Designing a minibinder for bacterial holo-[acyl-carrier-protein] synthase

Target sequence: MIGIGVDIIRISRFKSLSEKVLERIFTAEERGIFMQKRIESLAANFAAKEALIKAMGKLFSWKEIEVLRDREGKPYLRLSGKTLKFIKDKGIGNIHLSLSHEGEYAIAFLILEGGL

Starting binder: NSLRVYIILKFPSPDEEDMRQVARGILRILNEMDKSGLDELVRYVNIGGRLVRIRIERDPSGDPDRLFIEIVPVDQ

A model of the two together, with the target as the first chain:
Amino acid sequence: MIGIGVDIIRISRFKSLSEKVLERIFTAEERGIFMQKRIESLAANFAAKEALIKAMGKLFSWKEIEVLRDREGKPYLRLSGKTLKFIKDKGIGNIHLSLSHEGEYAIAFLILEGGL
Amino acid sequence: NSLRVYIILKFPSPDEEDMRQVARGILRILNEMDKSGLDELVRYVNIGGRLVRIRIERDPSGDPDRLFIEIVPVDQ
Repeated sequence: MIGIGVDIIRISRFKSLSEKVLERIFTAEERGIFMQKRIESLAANFAAKEALIKAMGKLFSWKEIEVLRDREGKPYLRLSGKTLKFIKDKGIGNIHLSLSHEGEYAIAFLILEGGL
Repeated sequence: NSLRVYIILKFPSPDEEDMRQVARGILRILNEMDKSGLDELVRYVNIGGRLVRIRIERDPSGDPDRLFIEIVPVDQ
């Protein structure tokens, strides 16, 4: 384990976000998830981006950090651009992600692990 | 937009299910603290076959959105 990242966010803050804000932060593929799922998923996706940014100590681009769901609905990260390069340069080979929501909050919890 | 979270995780090599259970435990405690008005709460949960203590503390003298979270396996 090289590091951890945690972000907790109030779900209600996402009830009135404008489309312009959503388009700045989320890719089209991510926004497709929100059309089929509840506001909790949008809050959880944002929390996951924030958790990684806190663990890295910097932000290159929001859209370089995609938070997606596999066929079983399990969340995973897809990194690109300068963010991916930064992660590889740090010797991080895997990022384990857990998302949850309950009541007023969503949480993202990630663990950064080294490569081979 | 996000709470300021400072976390100490003393749980060695958690798998994805362990991480999920920790995350759920944190949210349950936080919601309970909101309902009760408490600035600190400790709960014990079974995670990965271990009894784990989760402690959450708000900063009562500073930023109300600042949290300290400690996750420690309890040795018996």

Nothing here was made or tested in a laboratory, so all structures and binding outcomes are predictions.

1. Problem: Is V22->E + R24->L + L27->S, all in the binder's first helix, predicted to harm or help the complex? Solution: Very harmful; the starting design remains the incumbent. Binder L27 lay across target S100, H101, E102, Y105 and I107, which serine only grazes, while E22 puts a charge against target F109. Both plausibly weaken hydrophobic packing. Position 24 stays peripheral.

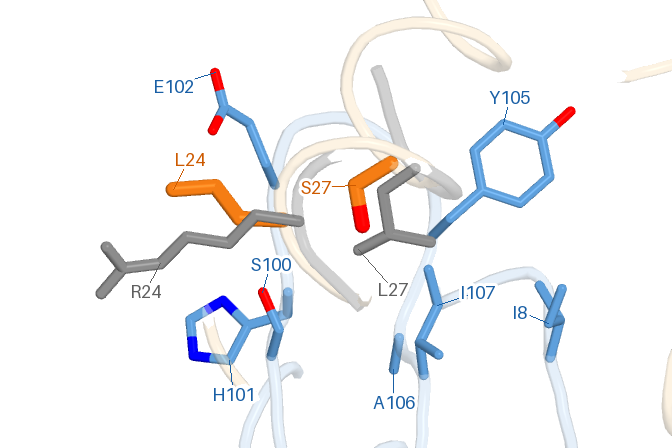
L27->S and R24->L near target S100, H101, E102, Y105 and I107, with old side chains gray, new ones orange and target residues blue. Dashes in these pictures mark polar contacts in a single prediction; the description keeps to bonds found in a majority of the models.

2. Problem: Does D34->G, in the same helix, give tighter, looser or unchanged predicted binding against the incumbent? Solution: Looser. The aspartate rested against target Y105 and hydrogen-bonded to it. Glycine has no side chain for either job, which probably explains the loss.

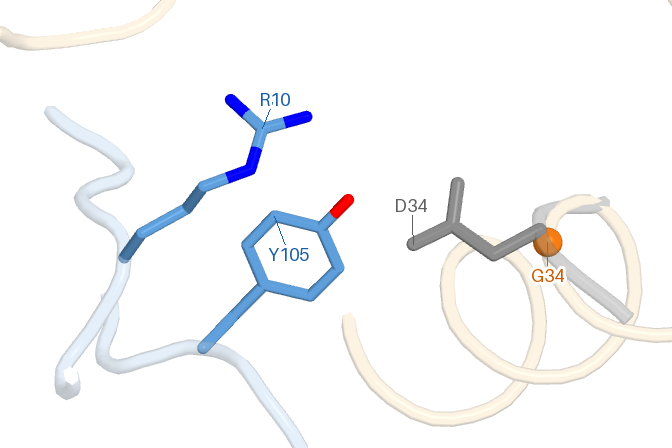
D34->G with target R10 and Y105.

3. Problem: Does L3->V + L27->I + N31->S + L67->Y help or hurt in the model? Solution: It hurts badly. On the binder's first strand, V3 keeps the backbone bond to target I8 but loses target Y105. In the helix, S31 lacks asparagine's hydrogen bonds to the backbone of target E102 and E104. Shortening these side chains may be the cost, since I27 keeps leucine's partners and position 67, on the fourth strand, stays marginal.

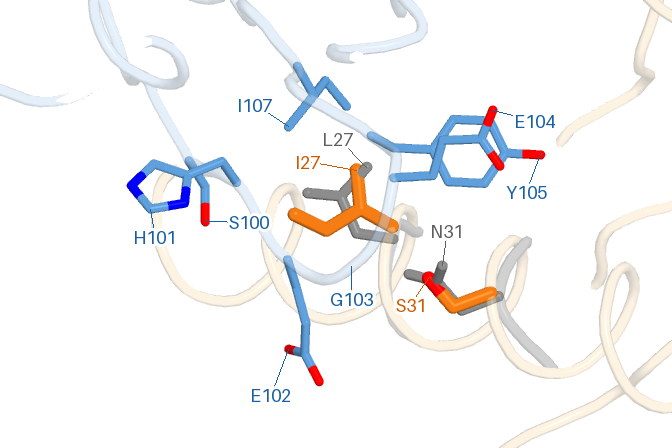
L27->I and N31->S beside target S100 through Y105 and I107.

4. Problem: Is S2->D + M19->Q + L67->Y predicted to be better, worse or a tie? Solution: Much worse. Binder M19, in the first helix, spread over target H96, L97, S98, F109, L110 and I111; polar glutamine retains only I111. Near the binder's N-terminus, D2 trades a hydrogen bond to target D7 for a salt bridge to R13, but sits near the like charges of D7 and E50. Either mutation could be responsible.

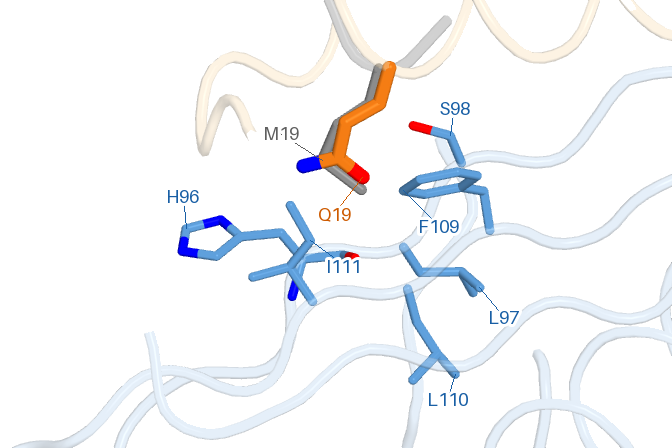
M19->Q with target H96, L97, S98, F109, L110 and I111.

5. Problem: Is D65->E, on the binder's fourth strand, harmful or helpful in the prediction? Solution: Helpful, and this mutant becomes the incumbent. Aspartate hardly reached target R10, whereas glutamate forms a salt bridge with it. The extra methylene apparently brings the same charge within range.

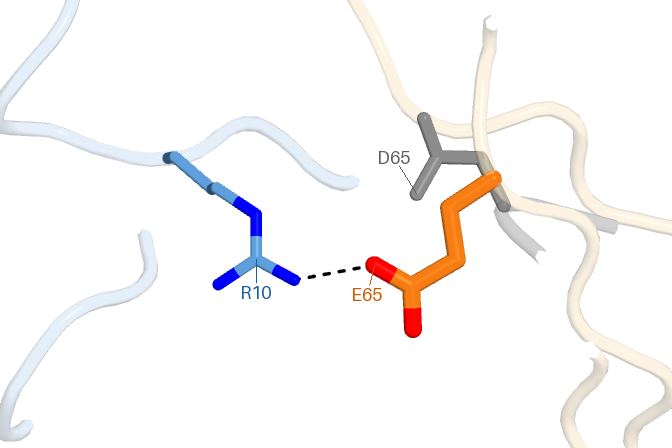
D65->E with target R10.

6. Problem: What is the predicted verdict on L3->I + L9->K + I26->V + L30->F: tighter, looser or the same? Solution: Looser. Binder L9, on the first strand, touched target I4 and F109, a greasy patch that lysine abandons. I3 loses target Y105 and the backbone bond to I8, while helix residues V26 and F30 keep their predecessors' partners. The lysine is a reasonable suspect, though it is not tested alone.

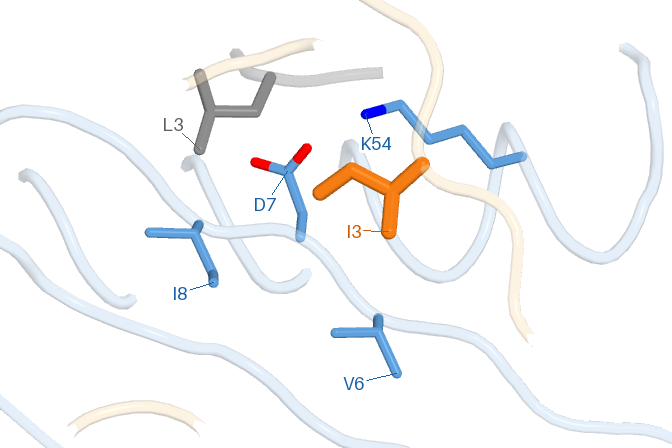
L3->I with target V6, D7, I8 and K54, the old binder laid onto the new pose.

7. Problem: Is N1->E + L3->W + V5->L + E65->D expected to help or hurt? Solution: It hurts greatly. Restoring aspartate at binder position 65 removes the salt bridge to target R10. Bulky W3 still meets target I8 and Y105 but loses the backbone bond to I8. Wider contact from neighboring L5, spanning target V6 to I8, evidently does not compensate, and E1 keeps its backbone bond to target R13.

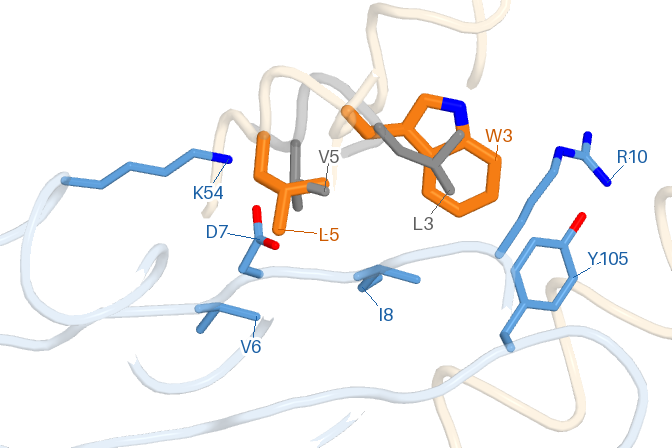
L3->W and V5->L with target V6, D7, I8, R10, K54 and Y105.

8. Problem: Which tag fits the prediction for L3->I alone: better, worse or tie? Solution: Tie, so the incumbent stays. Isoleucine covers target I8 and Y105 as leucine did, although the backbone bond to I8 disappears. That bond seems dispensable, and this mutation alone does not account for mutant 6.

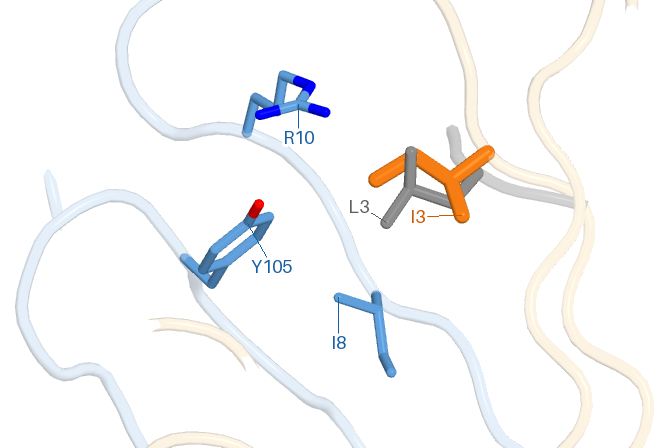
L3->I with target I8, R10 and Y105.

9. Problem: Is N1->F + L27->I + L30->Q harmful or helpful to the modelled complex? Solution: Very harmful. Terminal F1 finds new contacts with target I9, L17 and F46, but the binder's helix gives ground. I27 loses target S100 and H101, and Q30 hydrogen-bonds to target Y105 while leaving I8. The helix's lost nonpolar contact may outweigh the gain at a flexible end.

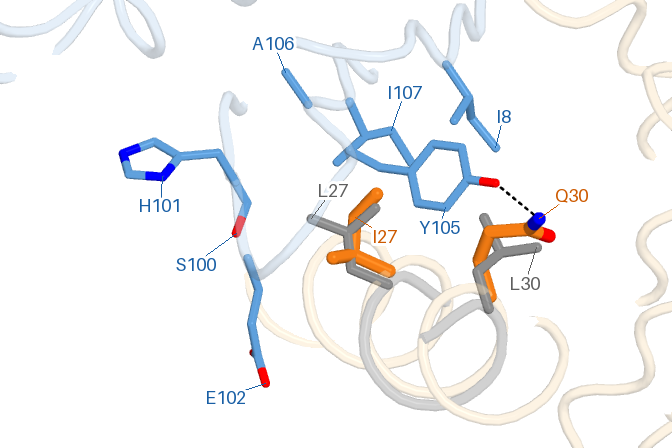
L27->I and L30->Q with target I8, S100, H101, Y105 and I107.

10. Problem: Is predicted binding tighter, looser or the same with L3->M + I26->Y + R58->L? Solution: Far looser, and the binder cannot be placed reliably. Previously, binder L3 met target I8 and Y105, I26 met target I107, and third-strand R58 lay near the like charge of target R10. Tyrosine might crowd position 26, but there are no trustworthy new contacts to show it.

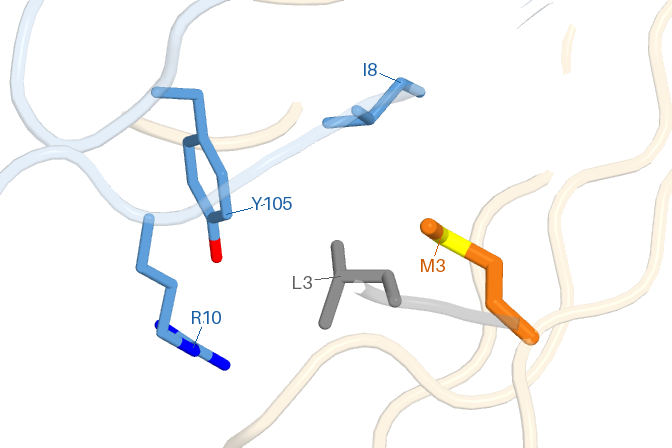
L3->M with target I8, R10 and Y105, the mutant laid onto the earlier design's pose.

11. Problem: Does E65->N help or hurt predicted binding? Solution: It hurts. Shorter and uncharged, asparagine only brushes target R10, and the salt bridge is gone. Together with the aspartate result, this suggests that binder position 65 benefits from length and negative charge combined.

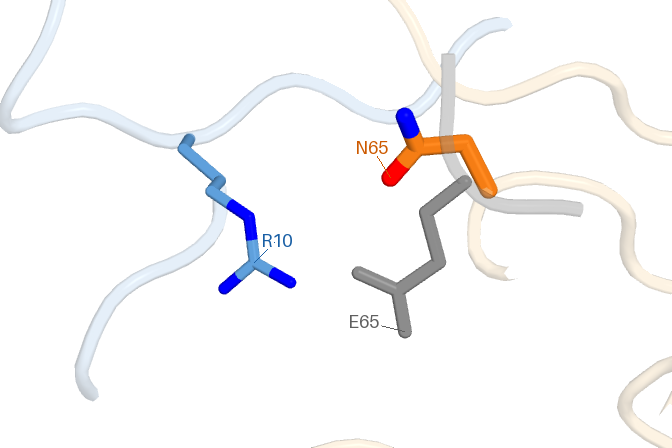
E65->N with target R10.

12. Problem: Does the model tag P14->I + D15->T + R20->H as better, worse or a tie? Solution: Better; all three mutations enter the incumbent. In the loop before the binder's first helix, I14 contacts target F109 where proline touched I111, and position 15 still has no lasting partner. In the helix, H20 hydrogen-bonds to target S98, which arginine scarcely reached. Either the nonpolar contact or the hydrogen bond could supply the gain.

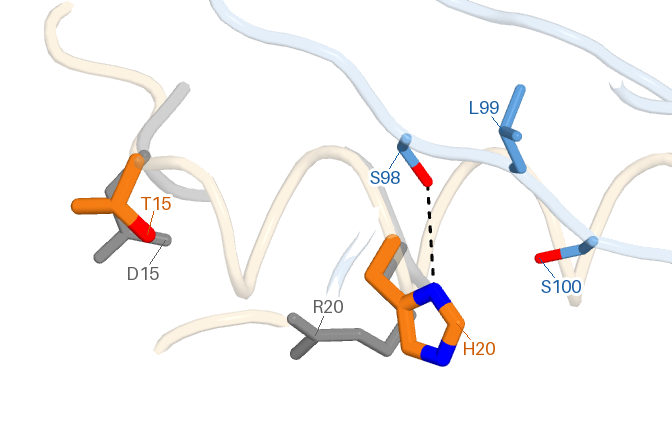
R20->H and D15->T with target S98, L99 and S100.

13. Problem: Is D34->P predicted to be harmful or helpful? Solution: Harmful. Like glycine, proline gives up both the hydrogen bond and the packing with target Y105. Both replacements also suit helices poorly, so the loss may involve the binder's backbone as well as its side chain.

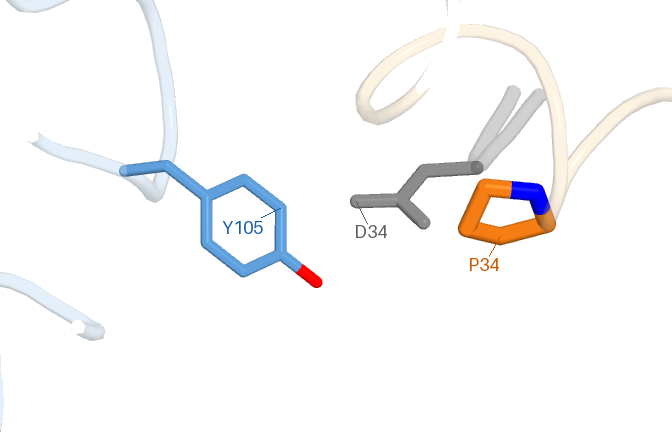
D34->P with target Y105.

14. Problem: Should V5->I + I26->L + N31->T make modelled binding tighter, looser or the same? Solution: Looser. Binder I5 adds target D7 to its contacts, and L26 keeps target I107. T31, however, loses the hydrogen bond to the backbone of target E102 and only skims Y105. As with serine, a side chain lacking asparagine's reach is a plausible cause.

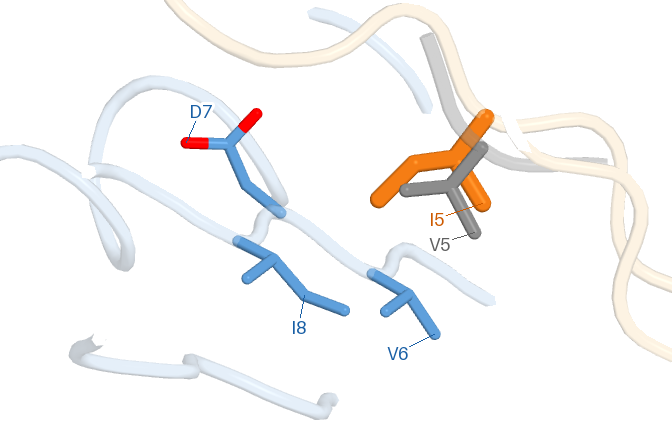
V5->I with target V6, D7 and I8.

15. Problem: Does H20->E + R24->N + L27->R, along the binder's first helix, help or hurt in the prediction? Solution: It hurts severely, leaving no dependable binding arrangement. The mutant replaces the histidine bonded to target S98 and puts a long, charged residue where leucine met target S100 to E102 and I107. Either could disrupt docking; position 24 had little contact to lose.

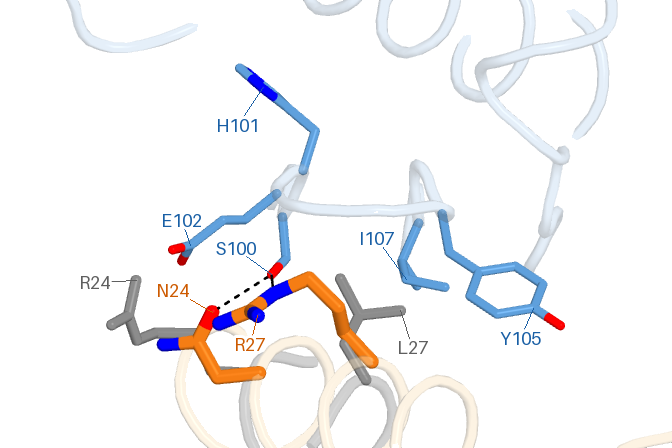
L27->R and R24->N with target S100, H101, E102, Y105 and I107.

16. Problem: Is N1->Q + S2->P + P73->D + V74->L computed to be better, worse or a tie? Solution: Better, and the incumbent takes all four. Binder Q1 makes a backbone hydrogen bond with target R10, whereas asparagine leaned on R13. P2 gives up serine's bond to target D7, and binder L3 gains R10 while losing its backbone bonds to target I8 and K54. The rearranged N-terminus may fit better. Positions 73 and 74, near the other end, make no lasting contact, so contacts cannot explain any share they have.

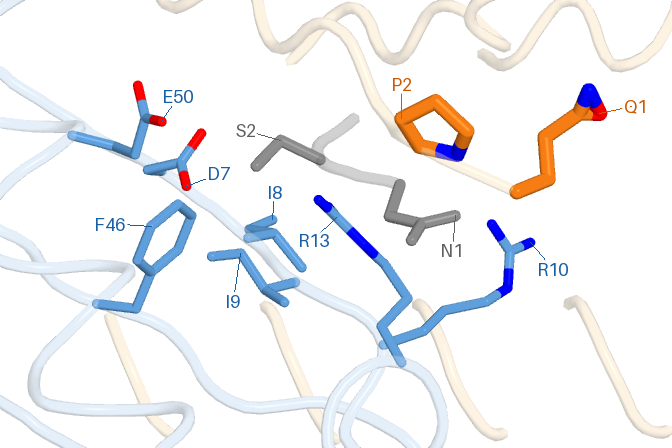
S2->P and N1->Q with target D7, I8, R10 and R13.

17. Problem: Is R24->K + E32->K + D63->F harmful or helpful to the predicted complex? Solution: Very harmful. Binder helix positions 24 and 32 have little or no target contact before or after. Loop residue F63 now lies against target R10, while binder Q1 and L3 lose it and L3 also leaves target Y105. The ring may displace the N-terminus, and the added net positive charge may be unwelcome.

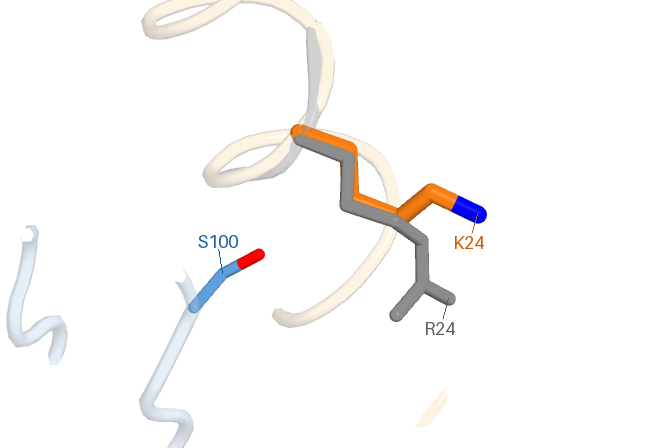
R24->K with target S100.

18. Problem: What does the model say of Q1->H + V5->I + E16->L: tighter, looser or the same? Solution: Looser. Binder E16, early in the first helix, made a salt bridge with target K74 and a hydrogen bond with H96, and leucine can make neither. That is a likely cost, though I5 also loses a backbone bond to target K54. H1 preserves the bond to target R10.

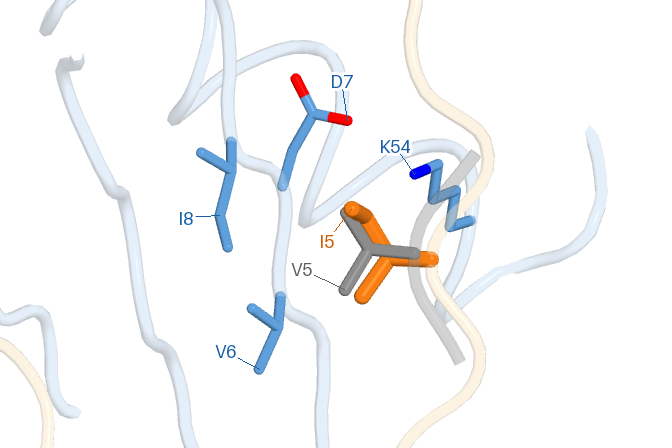
V5->I with target V6, D7, I8 and K54.

19. Problem: Is I7->G + I14->V + E16->V + A23->V predicted to help or hurt? Solution: It hurts heavily. Glycine removes the binder's first-strand contact with target I4 and V6, V14 loses target F109, and V16 forfeits the polar bonds to target K74 and H96. Helix residue V23 adds target F109 to I107, apparently too little to offset these losses.

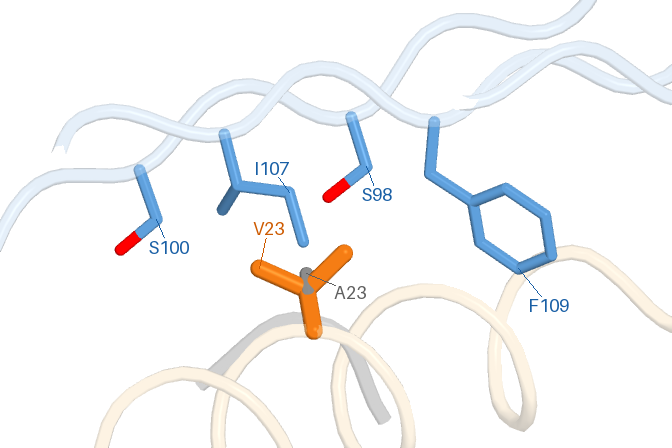
A23->V with target S98, S100, I107 and F109.

The best design is mutant 16, which also carries the mutations of mutants 5 and 12. It is predicted to bind far better than the starting design, with a confidently modelled interface.

Final binder: QPLRVYIILKFPSITEEDMHQVARGILRILNEMDKSGLDELVRYVNIGGRLVRIRIERDPSGDPERLFIEIVDLDQ

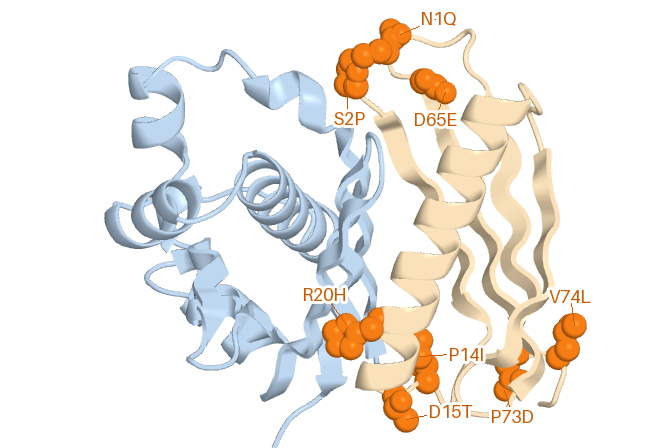
The final complex, with the target pale blue, the binder pale orange and side chains that differ from the start as orange spheres.

The predictions favor a binder that covers the target's exposed strands with nonpolar side chains. Binder L3, V5, I7 and L9 line target I4, V6 and I8, with isoleucine tolerated at position 3. Binder I14, M19, V22, A23, I26, L27 and L30 cover the surface around target Y105, I107, F109 and I111.

Around this core, the predictions favor well-matched polar partners: binder E65 for target R10, D34 for Y105, E16 for K74 and H96, H20 for S98, and N31 for the backbone of E102. Single mutations directly support keeping E65 and D34; the other polar choices rest on combined mutations.

The predictions disfavor polar or charged residues in the nonpolar core, shortened side chains that lose their partners, glycine or proline at position 34, and possibly bulk at position 63 beside target R10.